Mutating a nanobody against a Rhodococcus MarR regulator

The target is a MarR family winged helix-turn-helix transcriptional regulator from Rhodococcus.

Target sequence: MQLLDIHHRLGLEHRTLTRTIDSALRRHGLTHAKFEILDALVSATTAMAIVPLATKLQRHWTTTSSTVERLEAQGLVTRNKNPDNRRQSLVETTARGRAVYSAAQQSLLTLIESP

Starting nanobody, numbered sequentially along the chain: QVQLQESGGGLVQAGGSLRLSCAASGSTLSYYSMGWYRQAPGKEREFVAGIYWFNVARYADSVKGRFTISRDNAKNTVYLQMNSLKPEDTAVYYCAVPLAFGGIRLSFSIDGVDYWGQGTQVTVSS

Predicted structure:
């Protein structure tokens, strides 16, 4: 019974953290998936194509493409054609996207470190 | 159960550099923060550097400007780049996950660490 009790406690704690993180991100118009994409793009410092981005995030490219489209609709990223490969779009953050990402980081930091 | 494996320690001359790695297995650490700690002979274990899962870093004053912590979520690994090493940096270095999930608040304090690595020796000669 000790293993079942430990499994149950871990499951409850995971759900609580997920809800708390989601609530903090929602104040910035973000889901966890959107935040992950912004984080990867800011960390890369260069524009990325969808497949490499999805690979870095360990996500399927179709899911990543959908999330990028929603971020673009929010004005947080742009997609531009790769001049060396017309069939490929490169994704990068906008100034607004970087500002929203930084504000979200600060909200998460405050949440983690608050007394 | 999370298992942590440090690597990259060794002997280096003062002013030199080393890069430590901490690989995690067992449970996913994508939502958890990770920290580096060190213990010199005869001293208490102390915080060196930490990184939150949302990519914000914290450093002990004694290493600011010389050490850089980073993470690679695809490899489930955290790195500590140590530059301008001094003999005072000689210690066993441990990676750790501060507090397993039980709440949203995390601390890099020693008292809050749930999981320790085995440690890797760093020796800086003058």
């Amino acid at each position: 019974m000790q293993l079942l009790d430990i499994h149950h406690r871990l499951g409850l704690e995971h759900r609580t953290l997920t809800r708390t993180i989601d609530s903090a991100l929602r104040r910035h118009g973000l889901t966890h998936a959107k935040f992950e994409i912004l984080d990867a793009l800011v960390s890369a410092t260069t524009a990325m194509a969808i497949v490499p981005l999805a690979t870095k995030l360990q996500r399927h490219w179709t899911t990543t493409s959908s999330t990028v489209e929603r971020l673009e609709a929010q004005g947080l990223v742009t997609r531009n054609k790769n001049p060396d490969n017309r069939r490929q779009s490169l994704v990068e953050t906008t100034a607004r996207g970087r500002a929203v990402y930084s504000a979200a980081q600060q909200s998460l930091l405050t949440l983690i470190e608050s007394p | 159960q999370v298992q942590l494996q440090e690597s990259g320690g060794g002997l280096v001359q003062a002013g030199g550099s080393l890069r430590l790695s901490c690989a995690a297995s067992g449970s996913t650490l994508s939502y958890y923060s990770m920290g580096w700690y060190r213990q010199a002979p005869g001293k208490e274990r102390e915080f060196v550097a930490g990184i939150y899962w949302f990519n914000v870093a914290r450093y002990a004053d004694s290493v600011k400007g010389r050490f850089t912590i980073s993470r690679d979520n695809a490899k489930n690994t955290v790195y500590l780049q140590m530059n301008s090493l001094k003999p005072e940096d000689t210690a066993v270095y441990y990676c750790a996950v501060p507090l397993a999930f039980g709440g949203i608040r995390l601390s890099f304090s020693i008292d809050g660490v749930d999981y320790w690595g085995q440690g890797t020796q760093v020796t800086v000669s003058s």

All structures and outcomes here are computed predictions of the binding interface, with nothing measured.

What does L29I/F101L do to the starting binder? Result: predicted binding is about the same. Position 29, in CDR1, makes no lasting contact as either isomer. In CDR3, the smaller L101 reaches the target's L10, which the phenylalanine did not, while the binder's Y31 loses touch with the target's H32. The starting design remains the parent, the best so far.

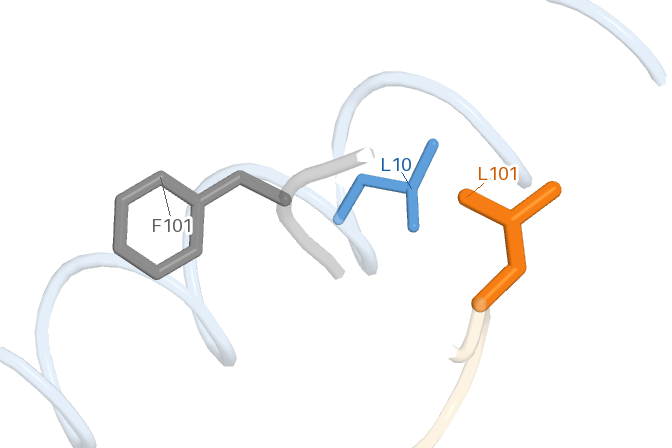
F101L beside target L10; in close-ups the old side chain is gray, the new one orange and the target blue. Only one of the repeated predictions is pictured each time, with dashes for its possible hydrogen bonds; the text goes by what most predictions agree on, which may be fewer bonds.

How does N55G/F101L/I104L compare? Result: it is a far poorer predicted binder, with no reliable placement on the target, and is dropped. In the parent, N55 in CDR2 only grazes the target's D39, S43, Y101 and Q105, and I104 in CDR3 rests against T20 and L111. Since the previous mutant tolerated F101L, suspicion falls on the flexible glycine or the reshaped side chain at 104.

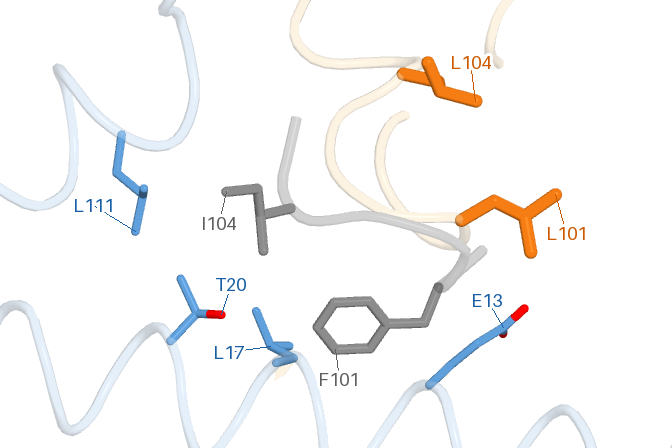
I104L and F101L overlaid near target E13, L17, T20 and L111.

What about W53Y/F101T/R105Q? Result: the calculation strongly disfavors it and cannot settle on a complex, so the parent stays. W53 in CDR2 normally covers the target's hydrophobic I21, F35 and L108, and R105 in CDR3 hydrogen-bonds to the backbone of the target's S114. Tyrosine is smaller than tryptophan and glutamine shorter than arginine, so either could fall short. F101 had no stable contact to lose.

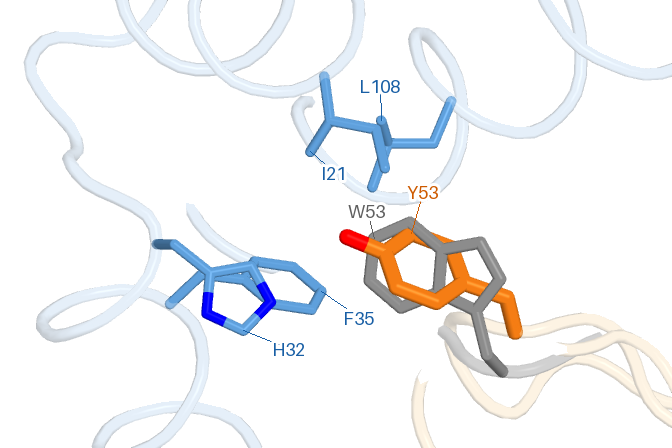
W53Y overlaid near target I21, H32, F35 and L108.

How does CDR2 take F54L/V56T? Result: the mutant is predicted to bind much more weakly and is discarded. Its position is uncertain, but the parent's F54 nestles among the target's F35, L108, L109 and I112, with a backbone hydrogen bond to Q105, while V56 touches Q105 and L109. Removing a ring and adding a hydroxyl plausibly makes a worse match for this oily surface.

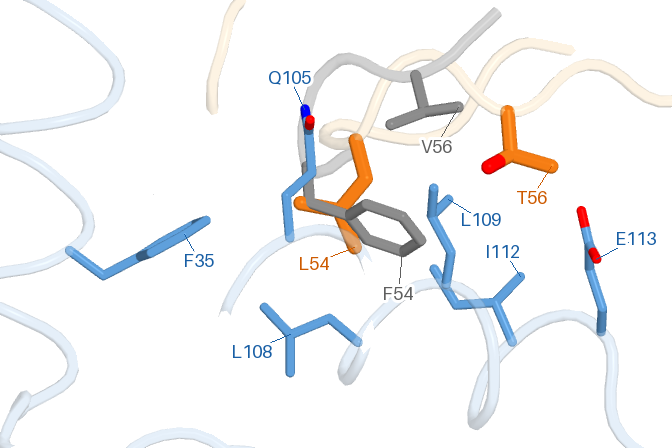
F54L and V56T with target F35, Q105, L108, L109 and I112.

What happens with W53G/F54Y/G102S? Result: it underperforms badly in silico, yielding no trustworthy complex, and the parent is kept. Glycine removes the whole tryptophan side chain from the target's I21, F35 and L108, and tyrosine brings a polar group to the same hydrophobic patch. G102 in CDR3 had no regular partner, so the CDR2 mutations are the likelier cause.

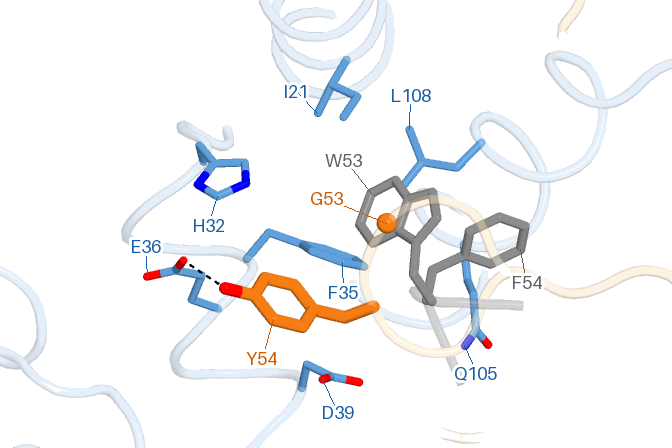
F54Y and W53G with target I21, H32, F35, D39 and L108.

What is the effect of Y31L/R105G? Result: predicted binding is far weaker, with no dependable docking, and neither mutation is kept. The parent's Y31, in CDR1, leans on the target's H14 and H32, while R105 lies along S114 and P115 at the end of the target chain. Losing the ring, the arginine or both may loosen the grip on these separate areas.

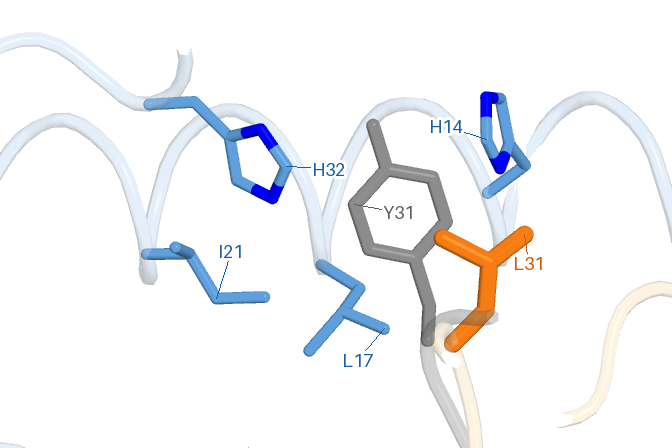
Y31L overlaid near target H14, L17, I21 and H32.

How does F54Y/N55D/R105L fare? Result: it is heavily disfavored by the calculation and left behind. With no credible complex to inspect, each mutation is suspect. Tyrosine adds a hydroxyl among hydrophobic residues, aspartate puts a negative charge near the target's acidic D39, and leucine cannot make the arginine's side-chain hydrogen bond to the target's S114.

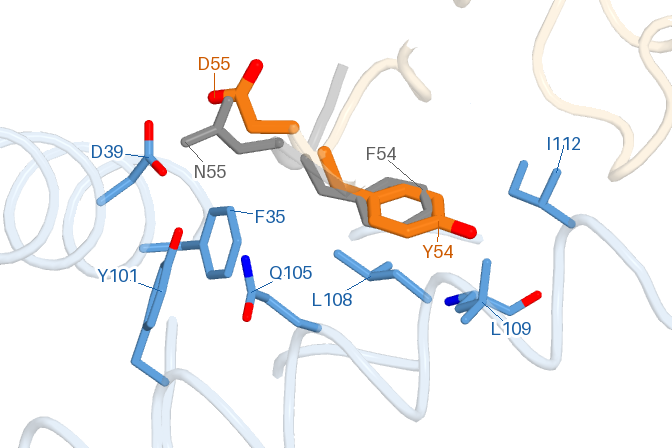
F54Y and N55D overlaid near target F35, D39, Q105 and L108.

What does N55R/F101L do? Result: it is predicted to bind more tightly and becomes the parent. Where asparagine only skimmed the surface, the long, positive R55 forms a salt bridge with the target's D39 and a hydrogen bond to S43. L101 just brushes L10 and E13. The binder also shifts, bringing its Y31 against the target's T18 and I21 and into a hydrogen bond with D22. F101L appeared earlier in a neutral mutant, so arginine is the likelier source of the gain, though it is never tested alone.

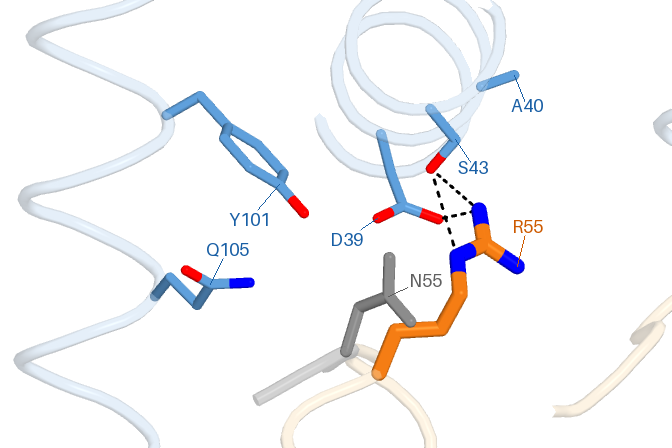
N55R with target D39, A40, S43, Y101 and Q105.

What does L29F/I104T do to this new parent? Result: the calculation finds little difference, and the parent stands. The binder's residue 29 now touches the target's H14, whether it is leucine or phenylalanine. The small, polar T104 keeps T20 but gives up isoleucine's contacts with L17 and L111, which suggests those contribute little.

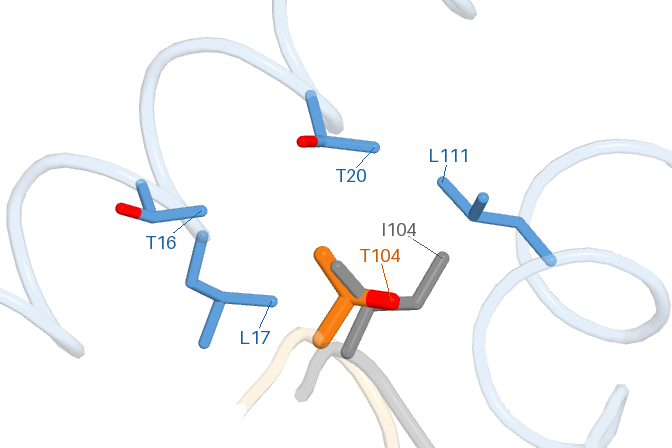
I104T with target T16, L17, T20 and L111.

And L29F/Y31F? Result: predicted binding again hardly moves, so the parent is unchanged. F29 still meets the target's H14. F31 keeps its ring against I21 and H32 but loses T18 and, lacking a hydroxyl, the hydrogen bond to D22. A backbone hydrogen bond between framework A74 and the target's Q58 also goes. The ring at 31 seems to matter more than its hydroxyl.

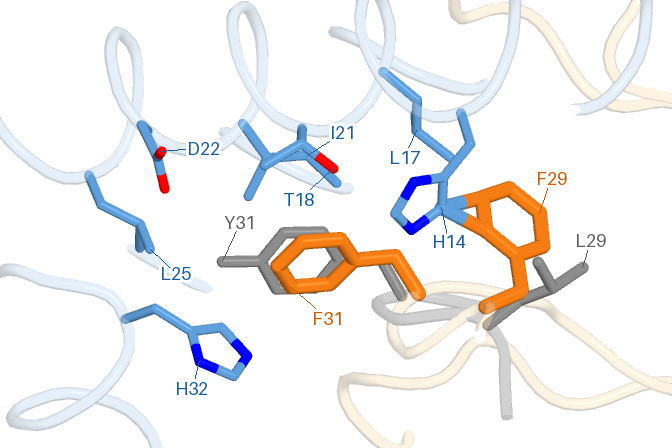
Y31F and L29F with target H14, T18, I21, D22 and H32.

Where does W53M/V56S/D114V land? Result: it is a much poorer predicted binder, cannot be placed with confidence, and is set aside. Methionine is hydrophobic but lacks the broad, flat face that W53 presents to the target's I21, F35 and L108. Serine offers the target's L109 less nonpolar surface than valine. The binder's D114, in CDR3, had no persistent contact, which points toward CDR2 again.

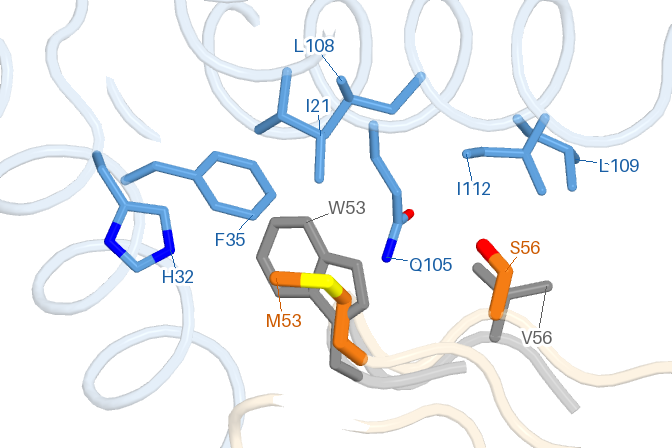
W53M and V56S with target I21, F35, Q105, L108 and L109.

What comes of Y52R/F54M/R105G? Result: predicted binding falls sharply, with no convincing complex, and the parent carries on. Its Y52, in CDR2, lies against the target's L109 and I112 and hydrogen-bonds to E113. Arginine could in principle pair with E113, but it would bring charge to those hydrophobic neighbors. The mutant also loses the F54 ring and the R105 side chain, so the blame cannot be assigned.

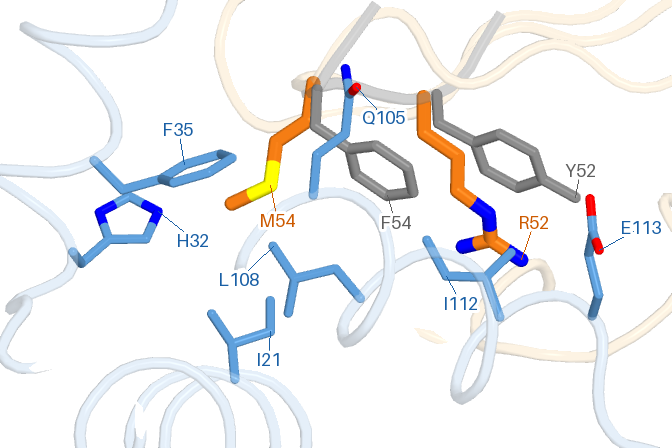
F54M and Y52R with target F35, Q105, L108, I112 and E113.

What about S33A/L106I/I110V? Result: it outperforms the parent by a wide margin in silico and replaces it. In CDR3, L106 already touched the target's I112 and paired with it backbone to backbone. I106 keeps this and extends the pairing to S114, while the neighboring R105 gains hydrogen bonds to the backbone of the target's T110 and L111. Isoleucine's branching favors an extended chain, which may help align these segments. The binder's residues 33 (CDR1) and 110 (CDR3) make no lasting contact before or after, but could help shape the loops.

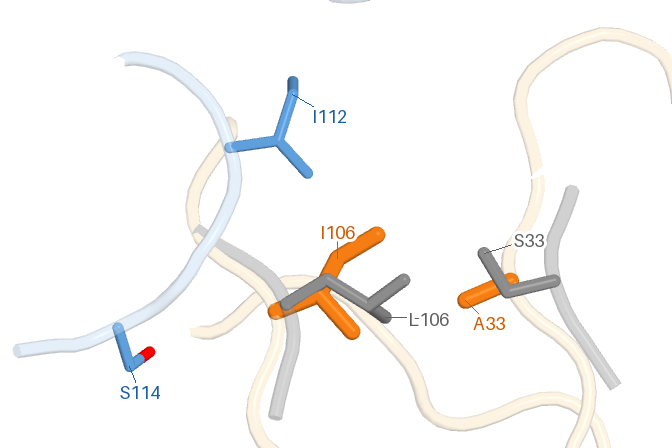
L106I and S33A, with target I112 and S114.

What does I106L/S107N do from here? Result: the mutant is predicted to bind more weakly, so the parent stays. Leucine holds the target's I112 but loses the backbone pairing with S114, and R105 lets go of T110 and L111. N107 also loses serine's slight contact with S114. This reversal supports a role for isoleucine at 106, although S107N could share the blame.

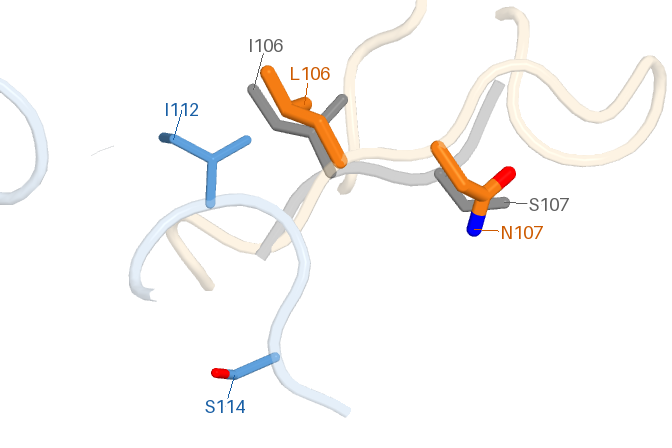
I106L and S107N with target I112 and S114.

How does S30H/Y31K/F54L compare? Result: it is strongly disfavored by the calculation, which finds no reliable binding mode, and is not kept. In the parent, S30 in CDR1 makes a backbone hydrogen bond to the target's H14. Y31 sits among L17, T18, I21 and H32, hydrogen-bonding to D22 and H32. Lysine's thin, charged chain probably fills that space poorly, and F54L again takes a ring away from the target's F35, L108 and L109.

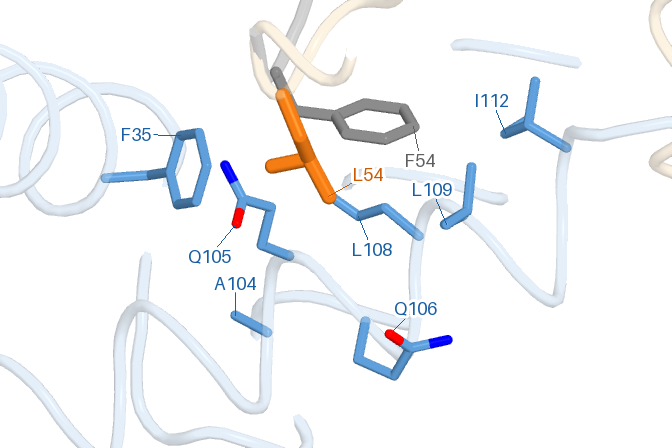
F54L overlaid near target F35, Q105, L108, L109 and I112.

What happens with Y31S/P98S? Result: predicted binding is much weaker, and the parent is retained. S31 keeps none of tyrosine's contacts, probably because it is too short to reach. Position 98, in CDR3, stays off the target, yet the loop's contacts rearrange: R105 trades its hydrogen bond to the target's T110 for bonds to S114 and P115. The missing ring is the simplest explanation, though losing proline's rigidity may contribute.

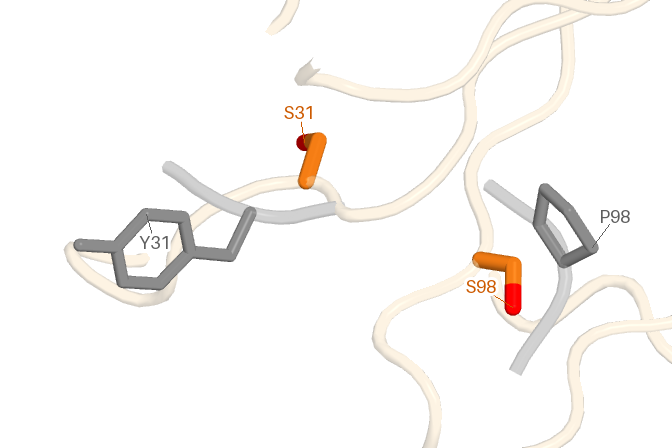
Y31S and P98S overlaid, with no target residue close enough to draw.

What does P98I/I104H/D114Q do? Result: it is a better predicted binder and becomes the parent. None of the new CDR3 residues touches the target consistently. H104 gives up isoleucine's contacts with L17, T20 and I112, and Q114 loses the salt bridge that the binder's D114 had come to make with the target's R9. Meanwhile, W53 exchanges the target's F35 for I112. These contacts do not explain the gain.

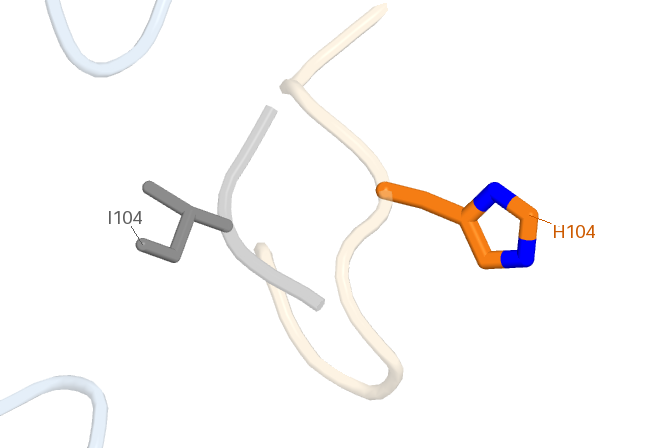
I104H overlaid, with no target residue close enough to draw.

That mutant is the best design overall. It carries S33A/N55R/P98I/F101L/I104H/L106I/I110V/D114Q, has a confidently modelled interface, and is predicted to bind far more tightly than the start.

Final sequence: QVQLQESGGGLVQAGGSLRLSCAASGSTLSYYAMGWYRQAPGKEREFVAGIYWFRVARYADSVKGRFTISRDNAKNTVYLQMNSLKPEDTAVYYCAVILALGGHRISFSVDGVQYWGQGTQVTVSS

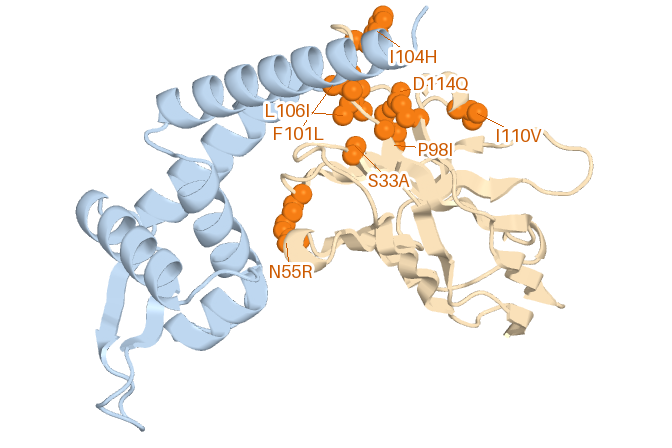
The final complex, with the target pale blue, the binder pale orange and the mutated side chains as orange spheres.

For this target, the predictions favor an aromatic CDR2, with Y52, W53 and F54, backed by V56, covering the hydrophobic helical surface formed by the target's I21, F35, L108, L109 and I112. They also favor a ring at binder position 31 against the target's I21 and H32, where tyrosine and phenylalanine perform similarly. Around that core, the binder's R55 and R58 supply positive partners for the target's D39 and E113. In CDR3, R105 and a branched I106 hydrogen-bond to the target's backbone between T110 and S114.

Binder positions 29 and 104 accept some variety. The calculation disfavors every mutant that changes 52, 53, 54, 56 or 105, or removes the ring at 31, and also the one placing an acid at 55. Those mutations always came in combinations, so their individual costs are uncertain, but they are the first ones to avoid.